Mutating a minibinder against Cas2

The target is the bacterial CRISPR-associated endoribonuclease Cas2.

Target sequence: MDATWFVVVSYDISDDARRNQAAQLLLDYGVRVQRSVYECRLDADAFARMKARLETIIDWETDSVRYYFLCRRCEDRTETSGQGRPPMGEPASVVI

Starting binder, 65 residues: NPRPYKMTRAELRARVEQMARDFGLQDAYRRQKLREIAEANEEQLDMLDRLINAMLEEGRRRAAQ

The predicted pose of the binder on its target:
């Protein structure tokens, strides 16, 4: 049984169309917790598929994506000040 | 740690060049993947194998429309 990873995905994409594509794609794999930050629970194959799709979308001259793999203890110690996460049912581009 | 379908470095490099020919790749992407393949340890090679197979599947999916 392959291990399941907790992966925080953070992107910096300035183009609106590419940014919206990345946001929609990441909803297939995780939960949006900030405008450009997603938390995903993935095995190795799912992570590879997600990363492959992101790498197809981004502009390698201007965009970047970072992947932080957190252990369970590190995940449990994550803290938020203020309102840190939009409701699950809202689009990434909508602020409520 | 038996992974019976894991590609070697040479095979991974060949697949990156195949994708560049068949689907087009941004030059920065191609250069970075080739560098990653050259420098990878065994765990990183396992992930690169999975990633490059996923990229090939995505390229074929897009070509099939």
């Amino acid at each position: 049984m392959d291990a399941t990873w907790f992966v925080v995905v953070s992107y910096d994409i300035s183009d609106d169309a590419r940014r919206n594509q990345a946001a929609q794609l990441l909803l297939d794999y995780g939960v949006r917790v900030q405008r450009s930050v997603y938390e995903c629970r993935l095995d190795a194959d799912a992570f590879a598929r997600m990363k492959a799709r992101l790498e197809t979308i981004i502009d390698w001259e201007t965009d970047s994506v970072r992947y932080y793999f957190l252990c369970r203890r590190c995940e449990d110690r994550t803290e938020t000040s203020g309102q840190g996460r939009p409701p699950m049912g809202e689009p990434a581009s909508v602020v409520i | 740690n038996p992974r019976p379908y894991k590609m070697t470095r040479a095979e991974l490099r060949a697949r990156v060049e195949q994708m560049a020919r068949d689907f087009g790749l941004q030059d920065a992407y191609r250069r970075q993947k080739l560098r990653e393949i050259a420098e990878a340890n065994e765990e990183q090679l396992d992930m690169l194998d999975r990633l490059i197979n996923a990229m090939l599947e995505e390229g074929r999916r897009r070509a099939a429309q």

Every structure and binding outcome here is a computational prediction, not a measurement.

1. The predicted call for Y29R/L51D is that binding goes down from the starting design, our first template. In binder helix 2, Tyr29 hydrogen-bonds to target Glu55 and lies against Trp60; arginine keeps both partners and makes a salt bridge to Glu55. In helix 3, Asp51 pairs with target Lys51 but gives up leucine's contact with Ala52. The new charge pairs may not repay the lost hydrophobic packing, though neither mutation can be blamed alone. The template stays.

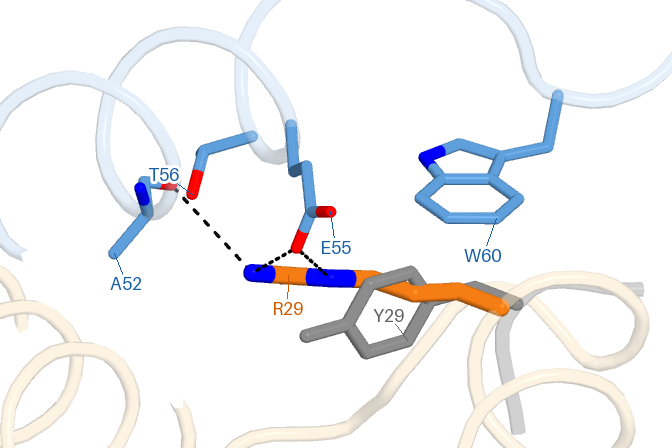
Y29R near target Ala52, Glu55, Thr56 and Trp60, with the old side chain gray, the new one orange and target residues blue. Here and below, any dashes link polar atoms that lie close in one sampled model; the text follows the consensus of the predictions, so the two can differ.

2. R50H versus the template is predicted to be much weaker. Arg50, in binder helix 3, rests on target Ala44 and forms a salt bridge with Asp45. Histidine still touches Ala44 and hydrogen-bonds to Asp45, but it is shorter and mostly uncharged, which suggests that the charge pair matters. Arg50 stays.

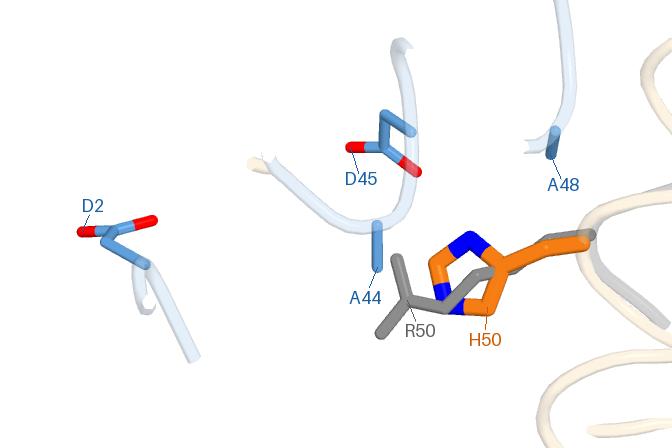
R50H with target Asp2, Ala44, Asp45 and Ala48.

3. Y29F/E58K makes the binder bind no differently, as modelled. Phe29 keeps its ring against target Trp60 and loses contact with Glu55, so tyrosine's hydroxyl looks dispensable. Position 58 in binder helix 3 only grazes the target with either charge. Neither mutation is kept.

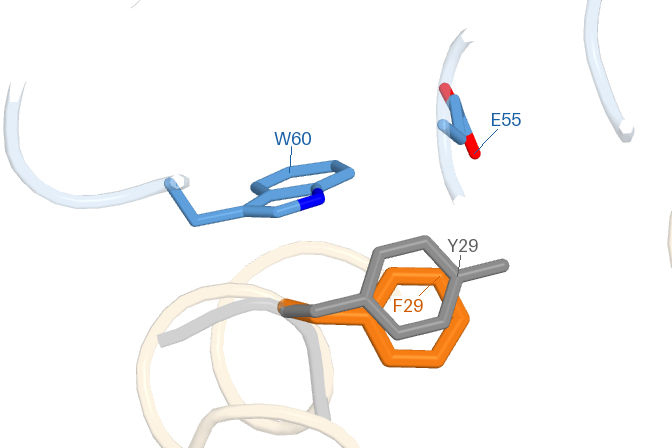
Y29F with target Glu55 and Trp60.

4. R50Y is predicted to impair binding. The tyrosine lies across target Ala44, Asp45 and Ala48, but the salt bridge is gone, as is binder Tyr29's hydrogen bond to Glu55. Broader packing seems an incomplete substitute for a positive charge beside Asp45, and the template is unchanged.

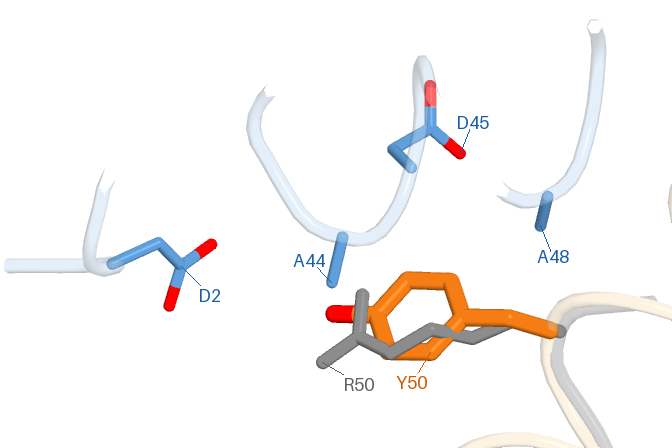
R50Y with target Asp2, Ala44, Asp45 and Ala48.

5. With K33R/N53R, the binder is predicted to bind more tightly. Arg33 in helix 2 does what the lysine did, forming a salt bridge with target Glu55 while sitting near the like-charged Lys51. Binder position 53, in helix 3, has no steady target contact before or after. Elsewhere, binder Met55 picks up target Thr56 as Arg62 leaves it, and Tyr29 loses its hydrogen bond. These contacts don't explain the gain or say which mutation supplies it. Both go into the new template.

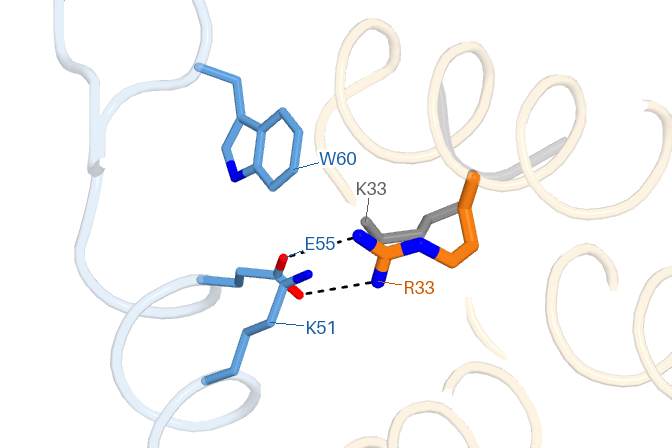
K33R with target Lys51, Glu55 and Trp60.

6. For L51A, the computed call is that binding drops. Binder Leu51 packs against target Lys51 and Ala52, whereas alanine only brushes Ala48. Nearby, binder Met47 loses target Ala44 and binder Ala54 loses Arg49. Leucine probably fills a space along the target helix that a methyl group cannot, so it stays.

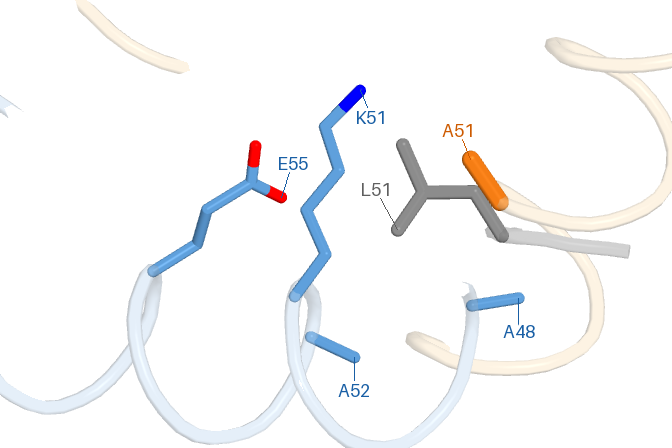
L51A with target Ala48, Lys51, Ala52 and Glu55.

7. M55Y against the template comes out about equivalent in predicted binding. Met55 in binder helix 3 covers target Ala52 and Thr56, and tyrosine keeps both while reaching Glu55. There seems to be room for a ring but no reward for it. Methionine is retained.

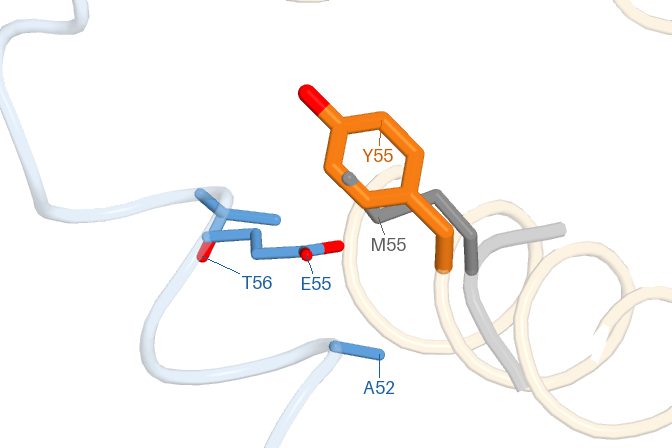
M55Y with target Ala52, Glu55 and Thr56.

8. R33Q/L51E makes the binder bind far worse in the prediction. The complex cannot be modelled with confidence, so there are no new contacts to read. Glutamine removes the charge that paired with target Glu55, and glutamate puts a charge where leucine packed on target Lys51 and Ala52. Either could hurt, and both are discarded.

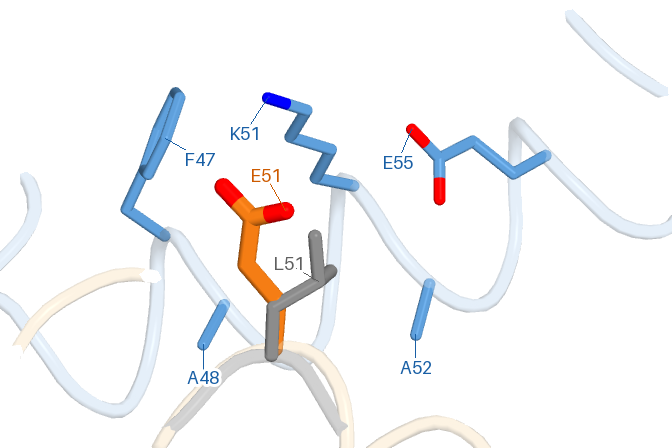
L51E, with the variant laid onto the earlier design's pose, near target Phe47, Ala48, Lys51, Ala52 and Glu55.

9. R50A is predicted to impair binding severely. Alanine hardly reaches target Asp45 and Ala48, so arginine's salt bridge and its packing on Ala44 both go. Histidine, tyrosine and alanine all lack that bridge, and tyrosine may suffer least because its ring covers more surface. The template keeps Arg50.

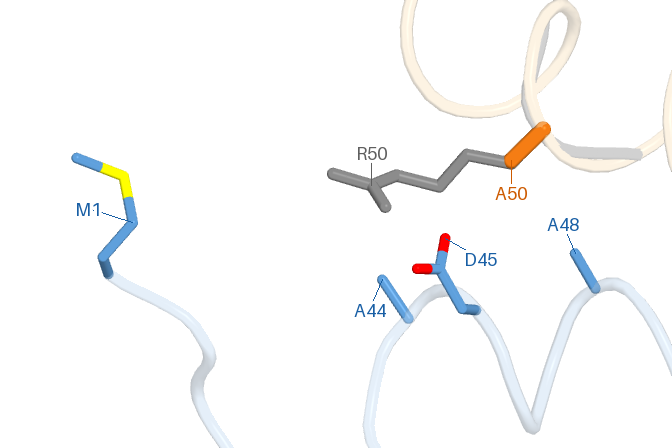
R50A with target Met1, Ala44, Asp45 and Ala48.

10. With E17D, the binder is expected to hold the target more tightly. Position 17 is in binder helix 1 and makes no steady target contact as either acid. The changes are elsewhere: binder Gln26 trades a hydrogen bond to the target Ile58 backbone for one to Asp59, Met47 shifts from target Ala44 to Ala48, and Glu58 settles against target Arg53. Any effect is presumably indirect, and the contacts don't reveal its cause. Asp17 joins the template.

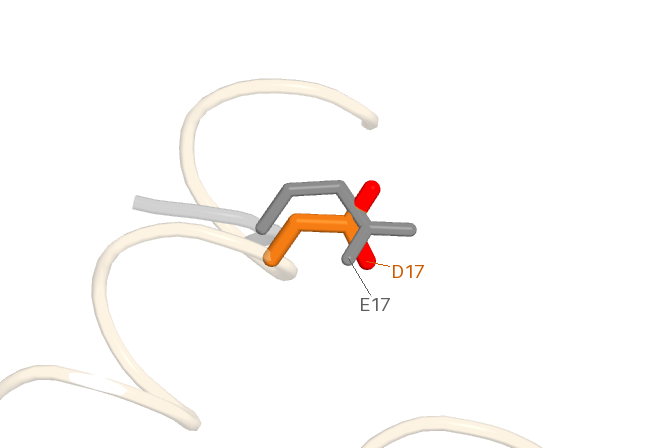
E17D, with no target residue close enough to be drawn.

11. The call for L51Y is that predicted binding falls. Tyrosine keeps target Lys51 but loses Ala52, and neighbouring binder Met47 comes away from target Phe47 and Ala48. Since alanine also does worse, the site seems to need leucine's size and shape, with extra bulk disturbing the adjacent packing. Leu51 remains.

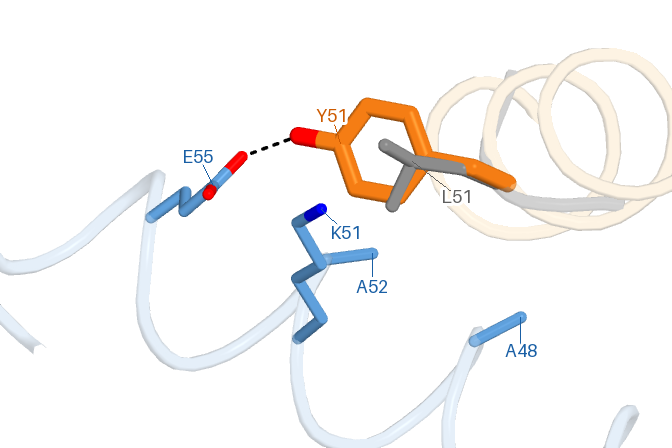
L51Y with target Ala48, Lys51, Ala52 and Glu55.

12. G59L versus the template is stronger, as computed. Gly59 in binder helix 3 has no steady contact, while leucine packs on target Thr56, and binder Glu58 now reaches Thr56 too. The gain plausibly comes from covering the end of that target helix, perhaps helped by leucine favoring a helix more than glycine does. This variant becomes the template.

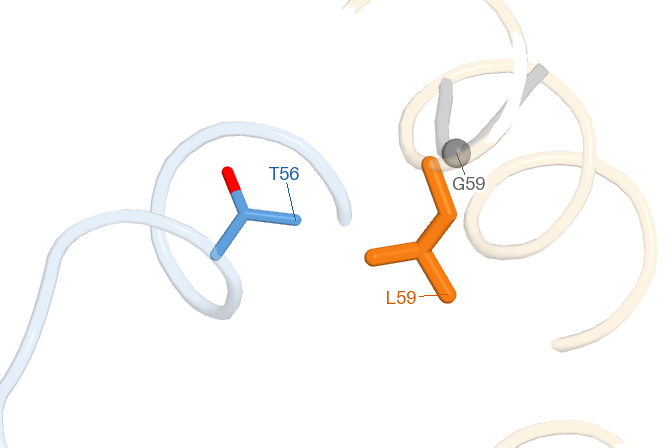
G59L with target Thr56.

13. P4R/Q32S leaves modelled binding about where it was. Position 4, in a loop near the binder's N-terminus, has no steady target contact either way. In helix 2, Ser32 still touches target Trp60 as glutamine did, so a long side chain seems unnecessary there. Neither mutation is carried forward.

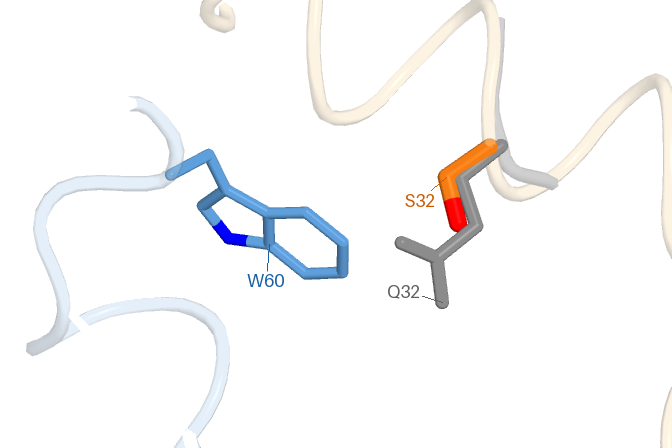
Q32S with target Trp60.

14. R33E/L51F is predicted to impair binding heavily. Binder position 33 goes from a salt bridge with target Glu55 to a like charge beside it. Phe51 keeps target Lys51 and Ala52 and adds Glu55. Repulsion is a plausible cause, but the other ring tried at binder position 51, tyrosine, does worse on its own, so phenylalanine may share the blame. The template stands.

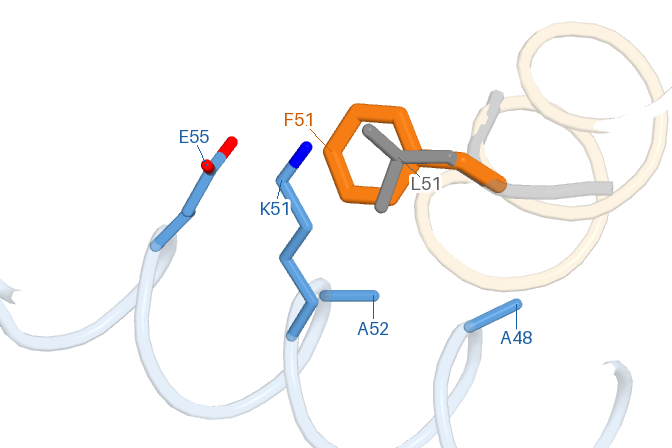
L51F with target Ala48, Lys51, Ala52 and Glu55.

15. With M47F, the binder is predicted to bind about as tightly. Met47 in helix 3 sits on target Trp5, Phe47 and Ala48. Phenylalanine keeps the latter two and exchanges Trp5 for Lys51. It looks like an even trade on a largely hydrophobic patch, and Met47 stays.

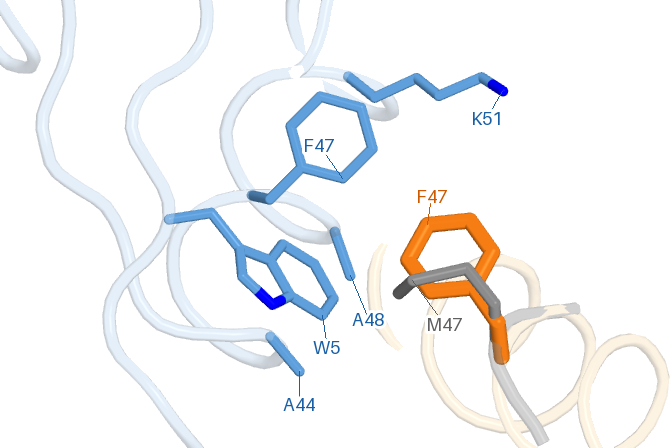
M47F with target Trp5, Ala44, Phe47, Ala48 and Lys51.

16. For Q26M, the predicted call is that binding is down. Gln26, in the binder loop before helix 2, hydrogen-bonds to target Asp59 and the Trp60 backbone while packing on Trp60. Methionine touches Trp60 and Glu61 but loses those hydrogen bonds, and binder Ala28 slips off Trp60. The amide probably anchors the binder to this target loop, and it is kept.

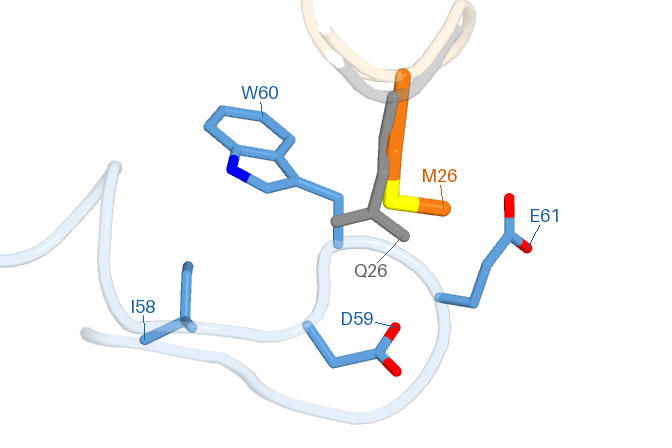
Q26M with target Ile58, Asp59, Trp60 and Glu61.

17. D27E/M47F against the template is roughly equivalent in predicted binding. Position 27 in binder helix 2 has no steady target contact with either side chain. Binder Phe47 again swaps target Trp5 for Lys51, matching the neutral result of M47F alone. Neither mutation is adopted.

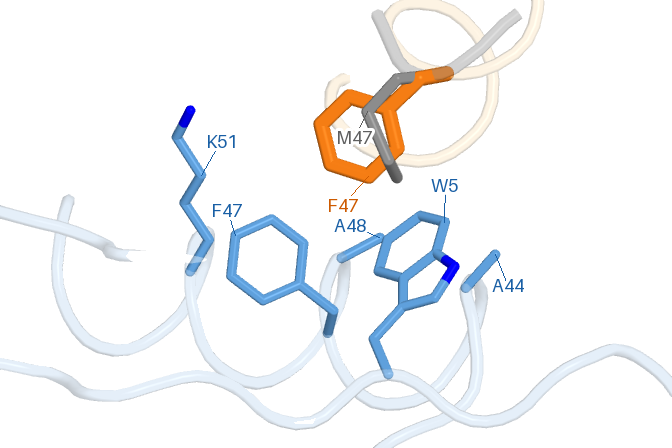
M47F with target Trp5, Ala44, Phe47, Ala48 and Lys51.

The best design is variant 12, which carries E17D/K33R/N53R/G59L. It is predicted to bind far better than the starting design, and its interface is modelled with confidence.

Final sequence: NPRPYKMTRAELRARVDQMARDFGLQDAYRRQRLREIAEANEEQLDMLDRLIRAMLEELRRRAAQ

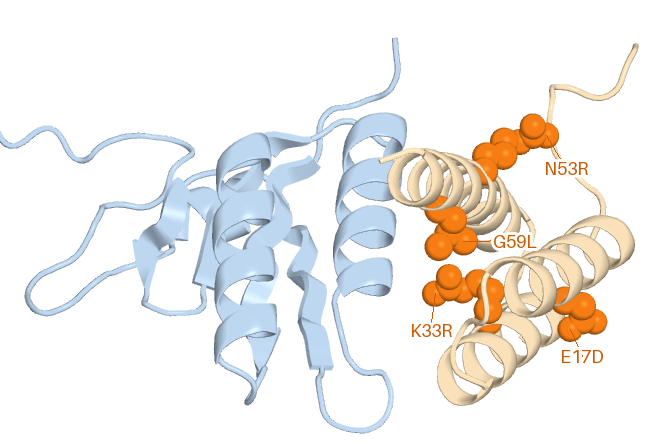
The whole final complex, target pale blue and binder pale orange, with side chains that differ from the start as orange spheres.

For this target, the predictions favor a binder that lays hydrophobic side chains along the helix running from Ala44 to Thr56. On the binder, that means methionine or phenylalanine at 47, leucine at 51, methionine or tyrosine at 55, and leucine at 59 to cover target Thr56. Charge pairs flank this packing, with binder Arg50 meeting target Asp45 (and Asp2 in the final model) and binder Arg33 meeting target Glu55. At the following target loop, they favor binder Gln26 for its hydrogen bonds, with Ala28, Tyr29 and Gln32 around target Trp60; phenylalanine at 29 and serine at 32 seem tolerated. Binder Asp17 and Arg53 come with improved variants but have no steady contact to explain why.

The predictions disfavor replacing binder Arg50, shrinking or enlarging Leu51, and swapping Gln26 for a hydrophobic residue. Acids at binder position 51 and loss of the positive charge at 33 also look risky, though these appear only in double mutants. More contact alone is not enough, since the rings tried at binder positions 50 and 55 touch more of the target without improving predicted binding.